Student: The target is a bacterial DUF1330 domain-containing protein: MAVYLIADVKVTDDAWISDYATNVHDIVHNHGGKYLSRSGNITTIEGEELGTTLLALLEFPSAEAVQAFVNDPAYAKYRQARQAGSISRFHIIDDTDAAGTIPYLPKG

The starting binder is a nanobody: DVQLQESGGGLVQAGGSLRLSCAASGSISRFFSVGWWRQAPGKEREFVARIAVGNKIELADSVKGRFTISIDSAENTLALQMNRLKPEDTAVYYCFALYLSEYWGQGTQVTVSS

Structure prediction before any mutation:
């Protein structure tokens, strides 16, 4: 079972970015997570543009692991710097299929 | 992999003008910050000018009123217009860009003679 963290980061100040980008992925890894993507190469194919700077897609083994990462004291200074220098939207979704019709996904 | 290449350096008399350009291998508009730093012989590299997020222009006090920074999106270049140059402006000028990493050009020499 996996959960995905969708991080939508609209950068408002850039002073925090290099330090965050260099160090945070190791903290994610310590909680069993990994980046699947961390990119500003956003193309809108349909609908309204997101109006953001970066999207990151991360995979974690559980929602509990995401909470442990978010609450890790080692992450706190990076979280605070990101929050001060961006408009961020972090969301979790699981690996289930609500309709139960996709053979390789569990029903949820 | 981002590559930055400066051009437009040279020798100019005090009071003169030069325009530096920086070509980027990727779209310059995707960087969170682009700018110019300079290094004089025997000195540490110092900030000159940048365009930051929200198109905020920041200039070092020593160049305010004399230098102008801009992006030419059509040519995918960053420019530094340097007016009323002083001998103190003599340095190697480096193009700088910030995305998730810092990227630096090779530098271009600017020499201002009396």

Where do they meet?

Tutor: The site spans the target's helical Ile17, Ser18 and Ala21, strand residues Lys10, Val11, Arg38, Ser39, Thr53 and Leu54, and loop residues Thr12, Asp14, Gly40 and Asn41. The binder approaches with Phe32 in CDR1, Arg50 and Val53 in CDR2, and Leu98, Tyr99 and Leu100 in CDR3, numbered sequentially along the chain. All structures and binding outcomes here are computed, not measured. Each variant is compared with the best design so far, the reference.

Student: If we make G54E+E102K, does predicted binding suffer?

Tutor: No, it improves, and this becomes the reference. In CDR3, Glu102 only grazes the target's Ser18, whereas Lys102 packs against it. Binder position 54, in CDR2, has no steady contact either way. The longer lysine may help, but neither substitution is tested alone.

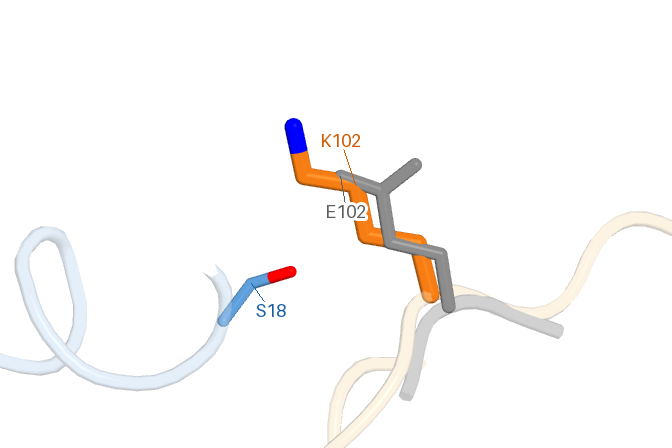
E102K beside the target's Ser18, with the old side chain gray, the new one orange and target residues blue. In every panel, a dashed line is a polar contact in that particular model; the text goes by what most predictions agree on, which may be fewer bonds.

Student: Is F32Q+L98K a predicted downgrade?

Tutor: Yes, a large one, with no reliable placement on the target. Phe32 rests on the target's Ile17, Thr53 and Leu54, and Leu98 against its Asp14. Polar replacements probably suit this largely hydrophobic patch poorly.

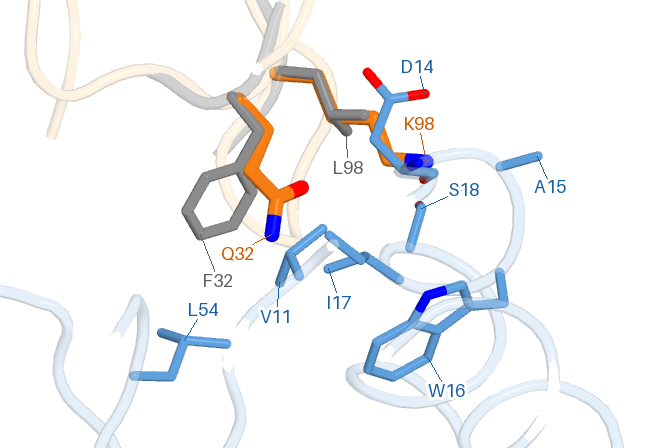
F32Q+L98K laid onto the earlier pose, near the target's Asp14, Ile17 and Leu54.

Student: Imagine only L100E. How does affinity compare?

Tutor: It is predicted to be far lower, and the binding position becomes uncertain. Leu100 lies against the target's Ala21, Arg38 and Leu54. Glutamate might seem a partner for arginine, but burying its charge beside nonpolar residues probably costs too much.

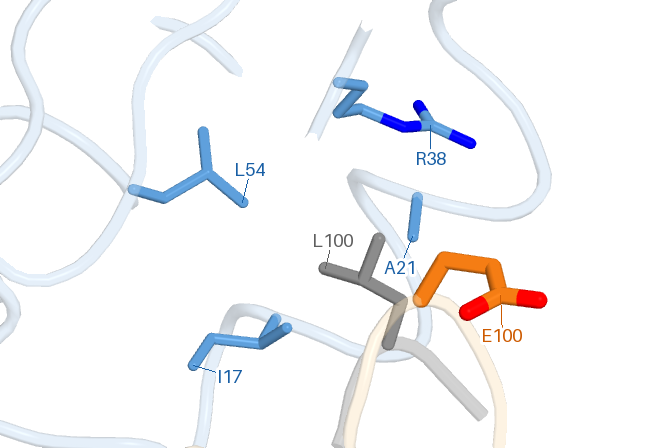
L100E with the target's Ile17, Ala21, Arg38 and Leu54.

Student: Does F32I hold the target more firmly in the predictions?

Tutor: Yes, and it is carried forward. Ile32 keeps phenylalanine's contacts with the target's Ile17, Thr53 and Leu54 and adds Val11, although the binder's Leu100 loses Ala21. A compact, branched side chain apparently fits better than a flat ring.

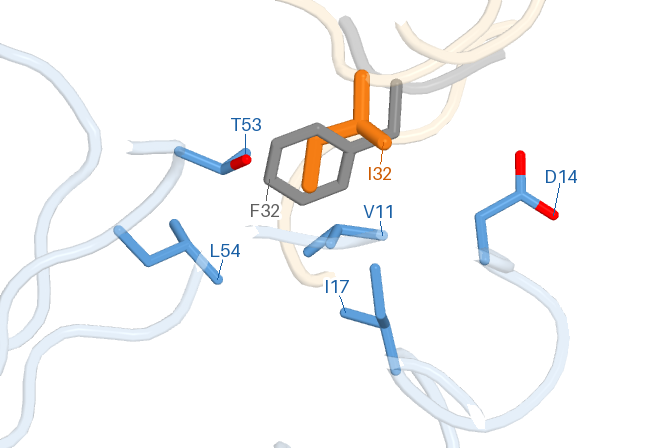
F32I among the target's Val11, Ile17, Thr53 and Leu54.

Student: What is the expected consequence of S33A+R50K?

Tutor: Enhanced binding, making this the new reference. In CDR1, Ser33 hydrogen-bonds to the target's Asp14, which Ala33 merely brushes. Lys50 preserves arginine's salt bridge to Asp14, and the binder's Leu98 gains contact with the target's Ile17. Better packing may outweigh the lost hydrogen bond, though neither substitution can take sole credit.

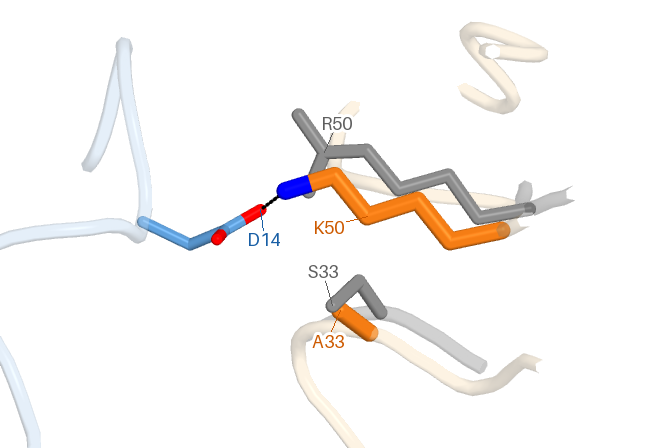
S33A+R50K around the target's Asp14.

Student: Would K50N+L100W hurt predicted binding?

Tutor: Yes, severely, and no convincing complex emerges. Neutral asparagine cannot keep Lys50's salt bridge to the target's Asp14, and tryptophan may be too bulky for Leu100's place against the target's Arg38 and Leu54.

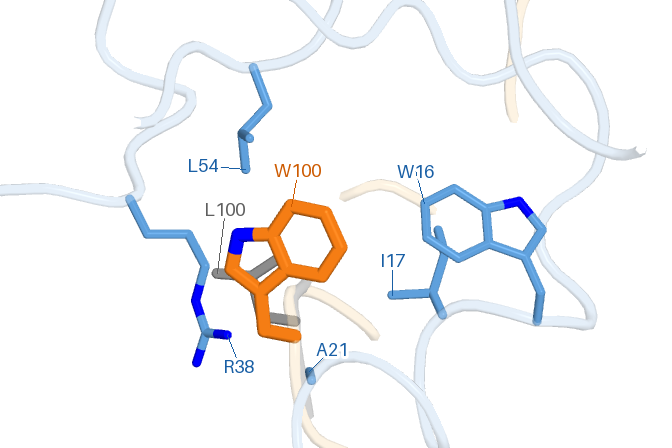
L100W near the target's Ile17, Ala21, Arg38 and Leu54.

Student: Should Y99F+K102G count as a downgrade?

Tutor: Yes, a large predicted one. Phe99 still touches the target's Gly40 but lacks the hydroxyl for tyrosine's hydrogen bond to that backbone. Gly102 gives up the target's Ser18. Although the binder's Leu100 regains Ala21, both it and Ile32 lose the target's Leu54, and Leu98 loses Ile17, suggesting a shifted interface.

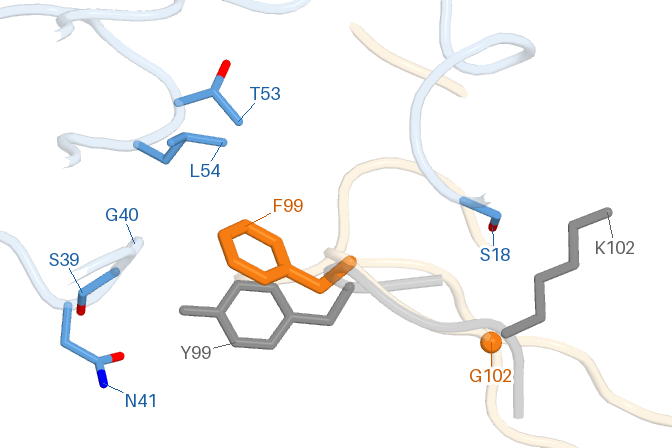
Y99F+K102G with the target's Ser18, Gly40 and Leu54.

Student: Suppose the only difference is I32L+V53P. What happens to affinity?

Tutor: It is computed to be lower. Leu32 keeps the target's Ile17 and Thr53 but misses its Leu54. Pro53 keeps the target's Val11 and trades Thr12 for Asp14, which the binder's Ala33 now also packs against. Both replacements are nonpolar, so shape probably matters.

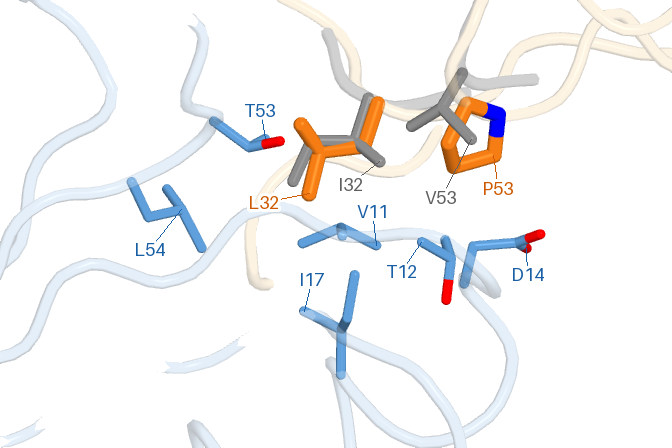
I32L+V53P near the target's Val11, Thr12, Asp14, Ile17 and Leu54.

Student: Is the modelled grip firmer with V53L+Y99T?

Tutor: No, it is weaker. The binder's Leu53 keeps the target's Val11 but exchanges Thr12 for Thr53. Thr99 loses the target's Gly40 and just skims Ile17, so its hydroxyl seems too close to the main chain to replace tyrosine's. Packing on the target's Ile17 and Leu54 also thins.

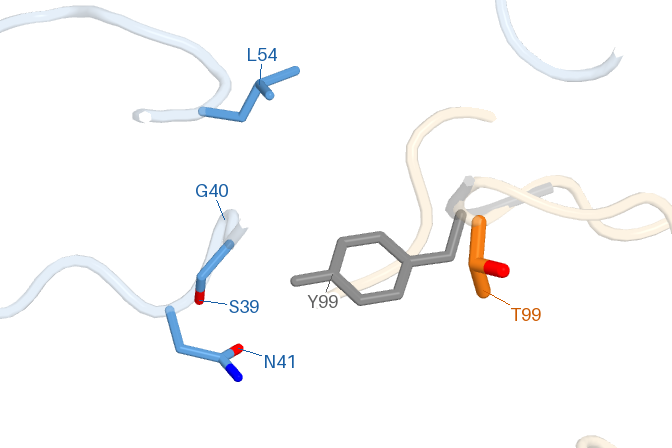
Y99T near the target's Ser39, Gly40, Asn41 and Leu54.

Student: Sum up K50S+L100H for me.

Tutor: Greatly reduced predicted binding, with no dependable pose. Serine cannot form the salt bridge to the target's Asp14, and histidine puts a polar ring where leucine meets the target's Arg38 and Leu54. Either could be responsible.

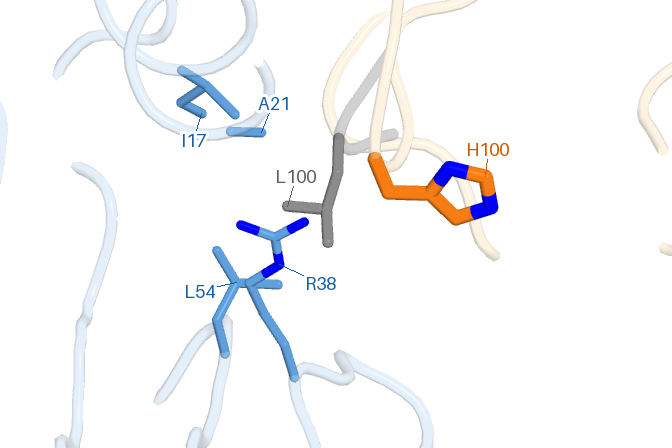
L100H laid onto the earlier pose, beside the target's Arg38 and Leu54.

Student: Does binding suffer with A52N+Y99N?

Tutor: Yes, heavily, by prediction. Position 52 in CDR2 only brushes the target's Asp14, before and after. Asn99 loses the hydrogen bond and packing at the target's Gly40. The binder's Leu100 regains Ala21, but its Glu58 now lies near the target's Asp13 and Asp14, where like charges probably repel.

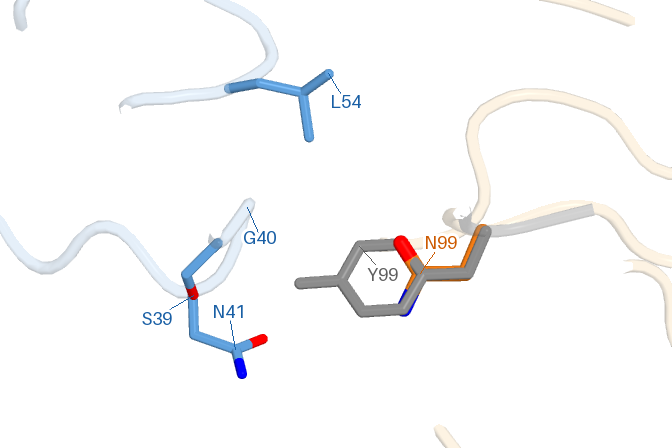
Y99N with the target's Ser39, Gly40, Asn41 and Leu54.

Student: Is L98E+L100P a step down?

Tutor: Yes, a steep predicted one, leaving the binder without a trustworthy position. Leu98 packs against the target's Asp14 and Ile17, so glutamate would put acid beside acid. Proline may bend CDR3 and forfeit Leu100's contacts with the target's Arg38 and Leu54.

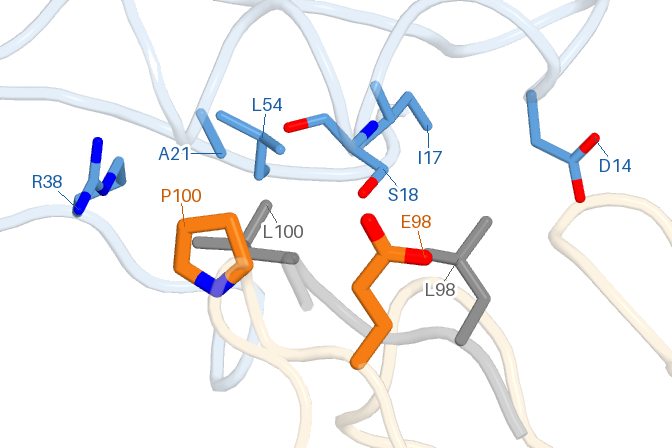
L98E+L100P near the target's Asp14, Ile17, Arg38 and Leu54.

Student: Picture the reference with L100V+K102L. How does it compare?

Tutor: Its expected affinity is lower. Val100 keeps the target's Arg38 but loses Leu54, while Leu102 scarcely reaches the target's Ser18. Both side chains may simply be too short.

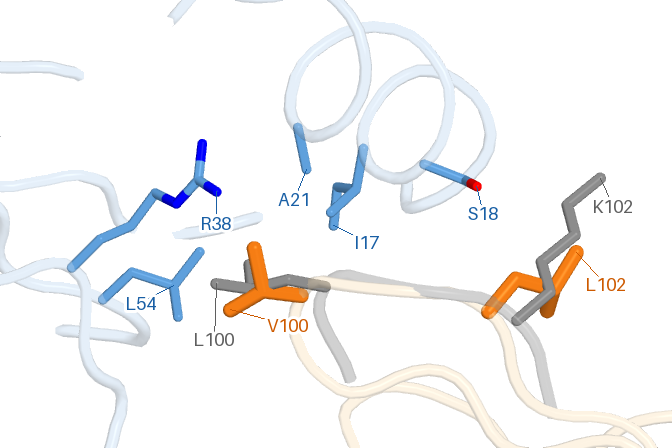
L100V+K102L with the target's Ser18, Arg38 and Leu54.

Student: Does E54L+Y99F bind more firmly?

Tutor: No, far less firmly in the predictions. The binder's Leu54 loses glutamate's faint contact with the target's Lys10. Phe99 packs on the target's Gly40 and Leu54, but without the hydrogen bond. The binder's Ile32 and Leu100 trade the target's Leu54 for Asp14 and Ala21 respectively, and Leu98 loses Ile17. Similar losses in both Phe99 variants suggest that the hydroxyl helps seat the binder.

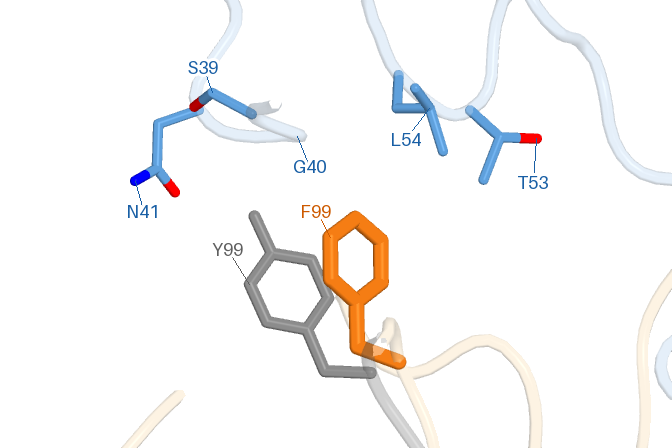
Y99F beside the target's Gly40, Thr53 and Leu54.

Student: What is the effect of V53L+E54R?

Tutor: Reduced predicted binding, which the contacts hardly explain. The binder's Leu53 meets the target's Val11 and Thr12 just as valine does, and Arg54 has no steady partner. A positive charge near the target's Lys10 may be unwelcome.

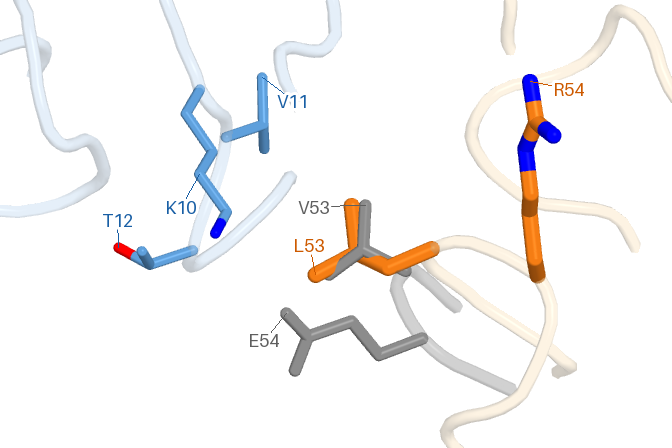
V53L+E54R near the target's Lys10, Val11 and Thr12.

Student: Would Y99A+L100T cost any binding?

Tutor: Yes, a great deal is predicted to go. Ala99 loses the target's Gly40 and only grazes Ile17. Thr100 retains the target's Arg38, but both it and the binder's Ile32 lose the target's Leu54. The smaller side chains probably leave this surface poorly covered.

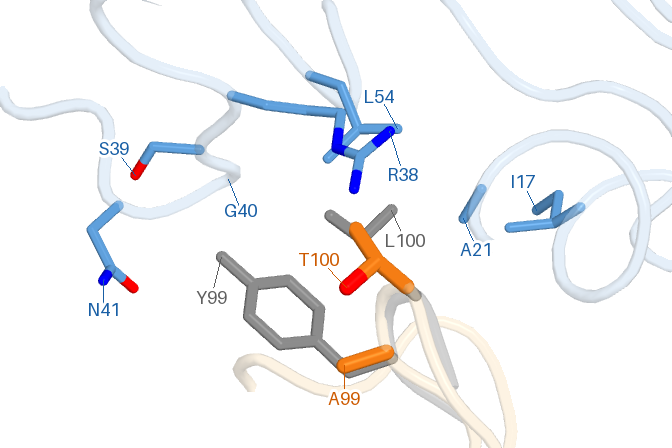
Y99A+L100T with the target's Arg38, Gly40 and Leu54.

Student: Is V53G+L98Y a downgrade?

Tutor: Yes, a large predicted one, with no clear binding arrangement. Glycine removes the side chain that meets the target's Val11 and Thr12, and tyrosine may crowd Leu98's space by the target's Asp14 and Ile17.

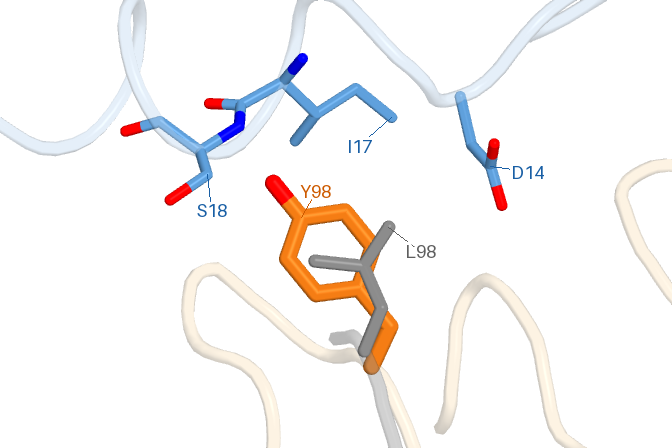
L98Y beside the target's Asp14, Ile17 and Ser18.

Student: Which design comes out best?

Tutor: The one carrying F32I+S33A+R50K+G54E+E102K. It is predicted to bind far better than the start, with moderate confidence in its interface. Its sequence is: DVQLQESGGGLVQAGGSLRLSCAASGSISRFIAVGWWRQAPGKEREFVAKIAVENKIELADSVKGRFTISIDSAENTLALQMNRLKPEDTAVYYCFALYLSKYWGQGTQVTVSS

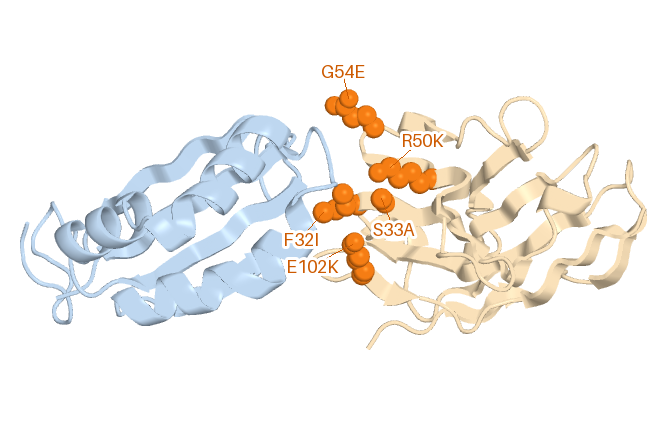
The final complex, with the target pale blue, the binder pale orange and side chains that differ from the start as orange spheres.

Student: So what does this target want from a binder?

Tutor: The predictions favor medium-sized aliphatic side chains: Ile32 on the target's Ile17, Thr53 and Leu54, Val53 on its Val11 and Thr12, Leu98 on its Asp14 and Ile17, and Leu100 on its Arg38 and Leu54. Around these, they favor a positive charge at binder position 50 for the target's Asp14, Tyr99 to hydrogen-bond with the target's Gly40 backbone, and Lys102 against its Ser18.

They disfavor charged, polar or bulky replacements at binder positions 32, 98 and 100, shortening Leu100, and losing either the salt bridge or the tyrosine. Only the preference for isoleucine over phenylalanine at 32 and the penalty for glutamate at 100 rest on single substitutions, and the rest is inferred from pairs.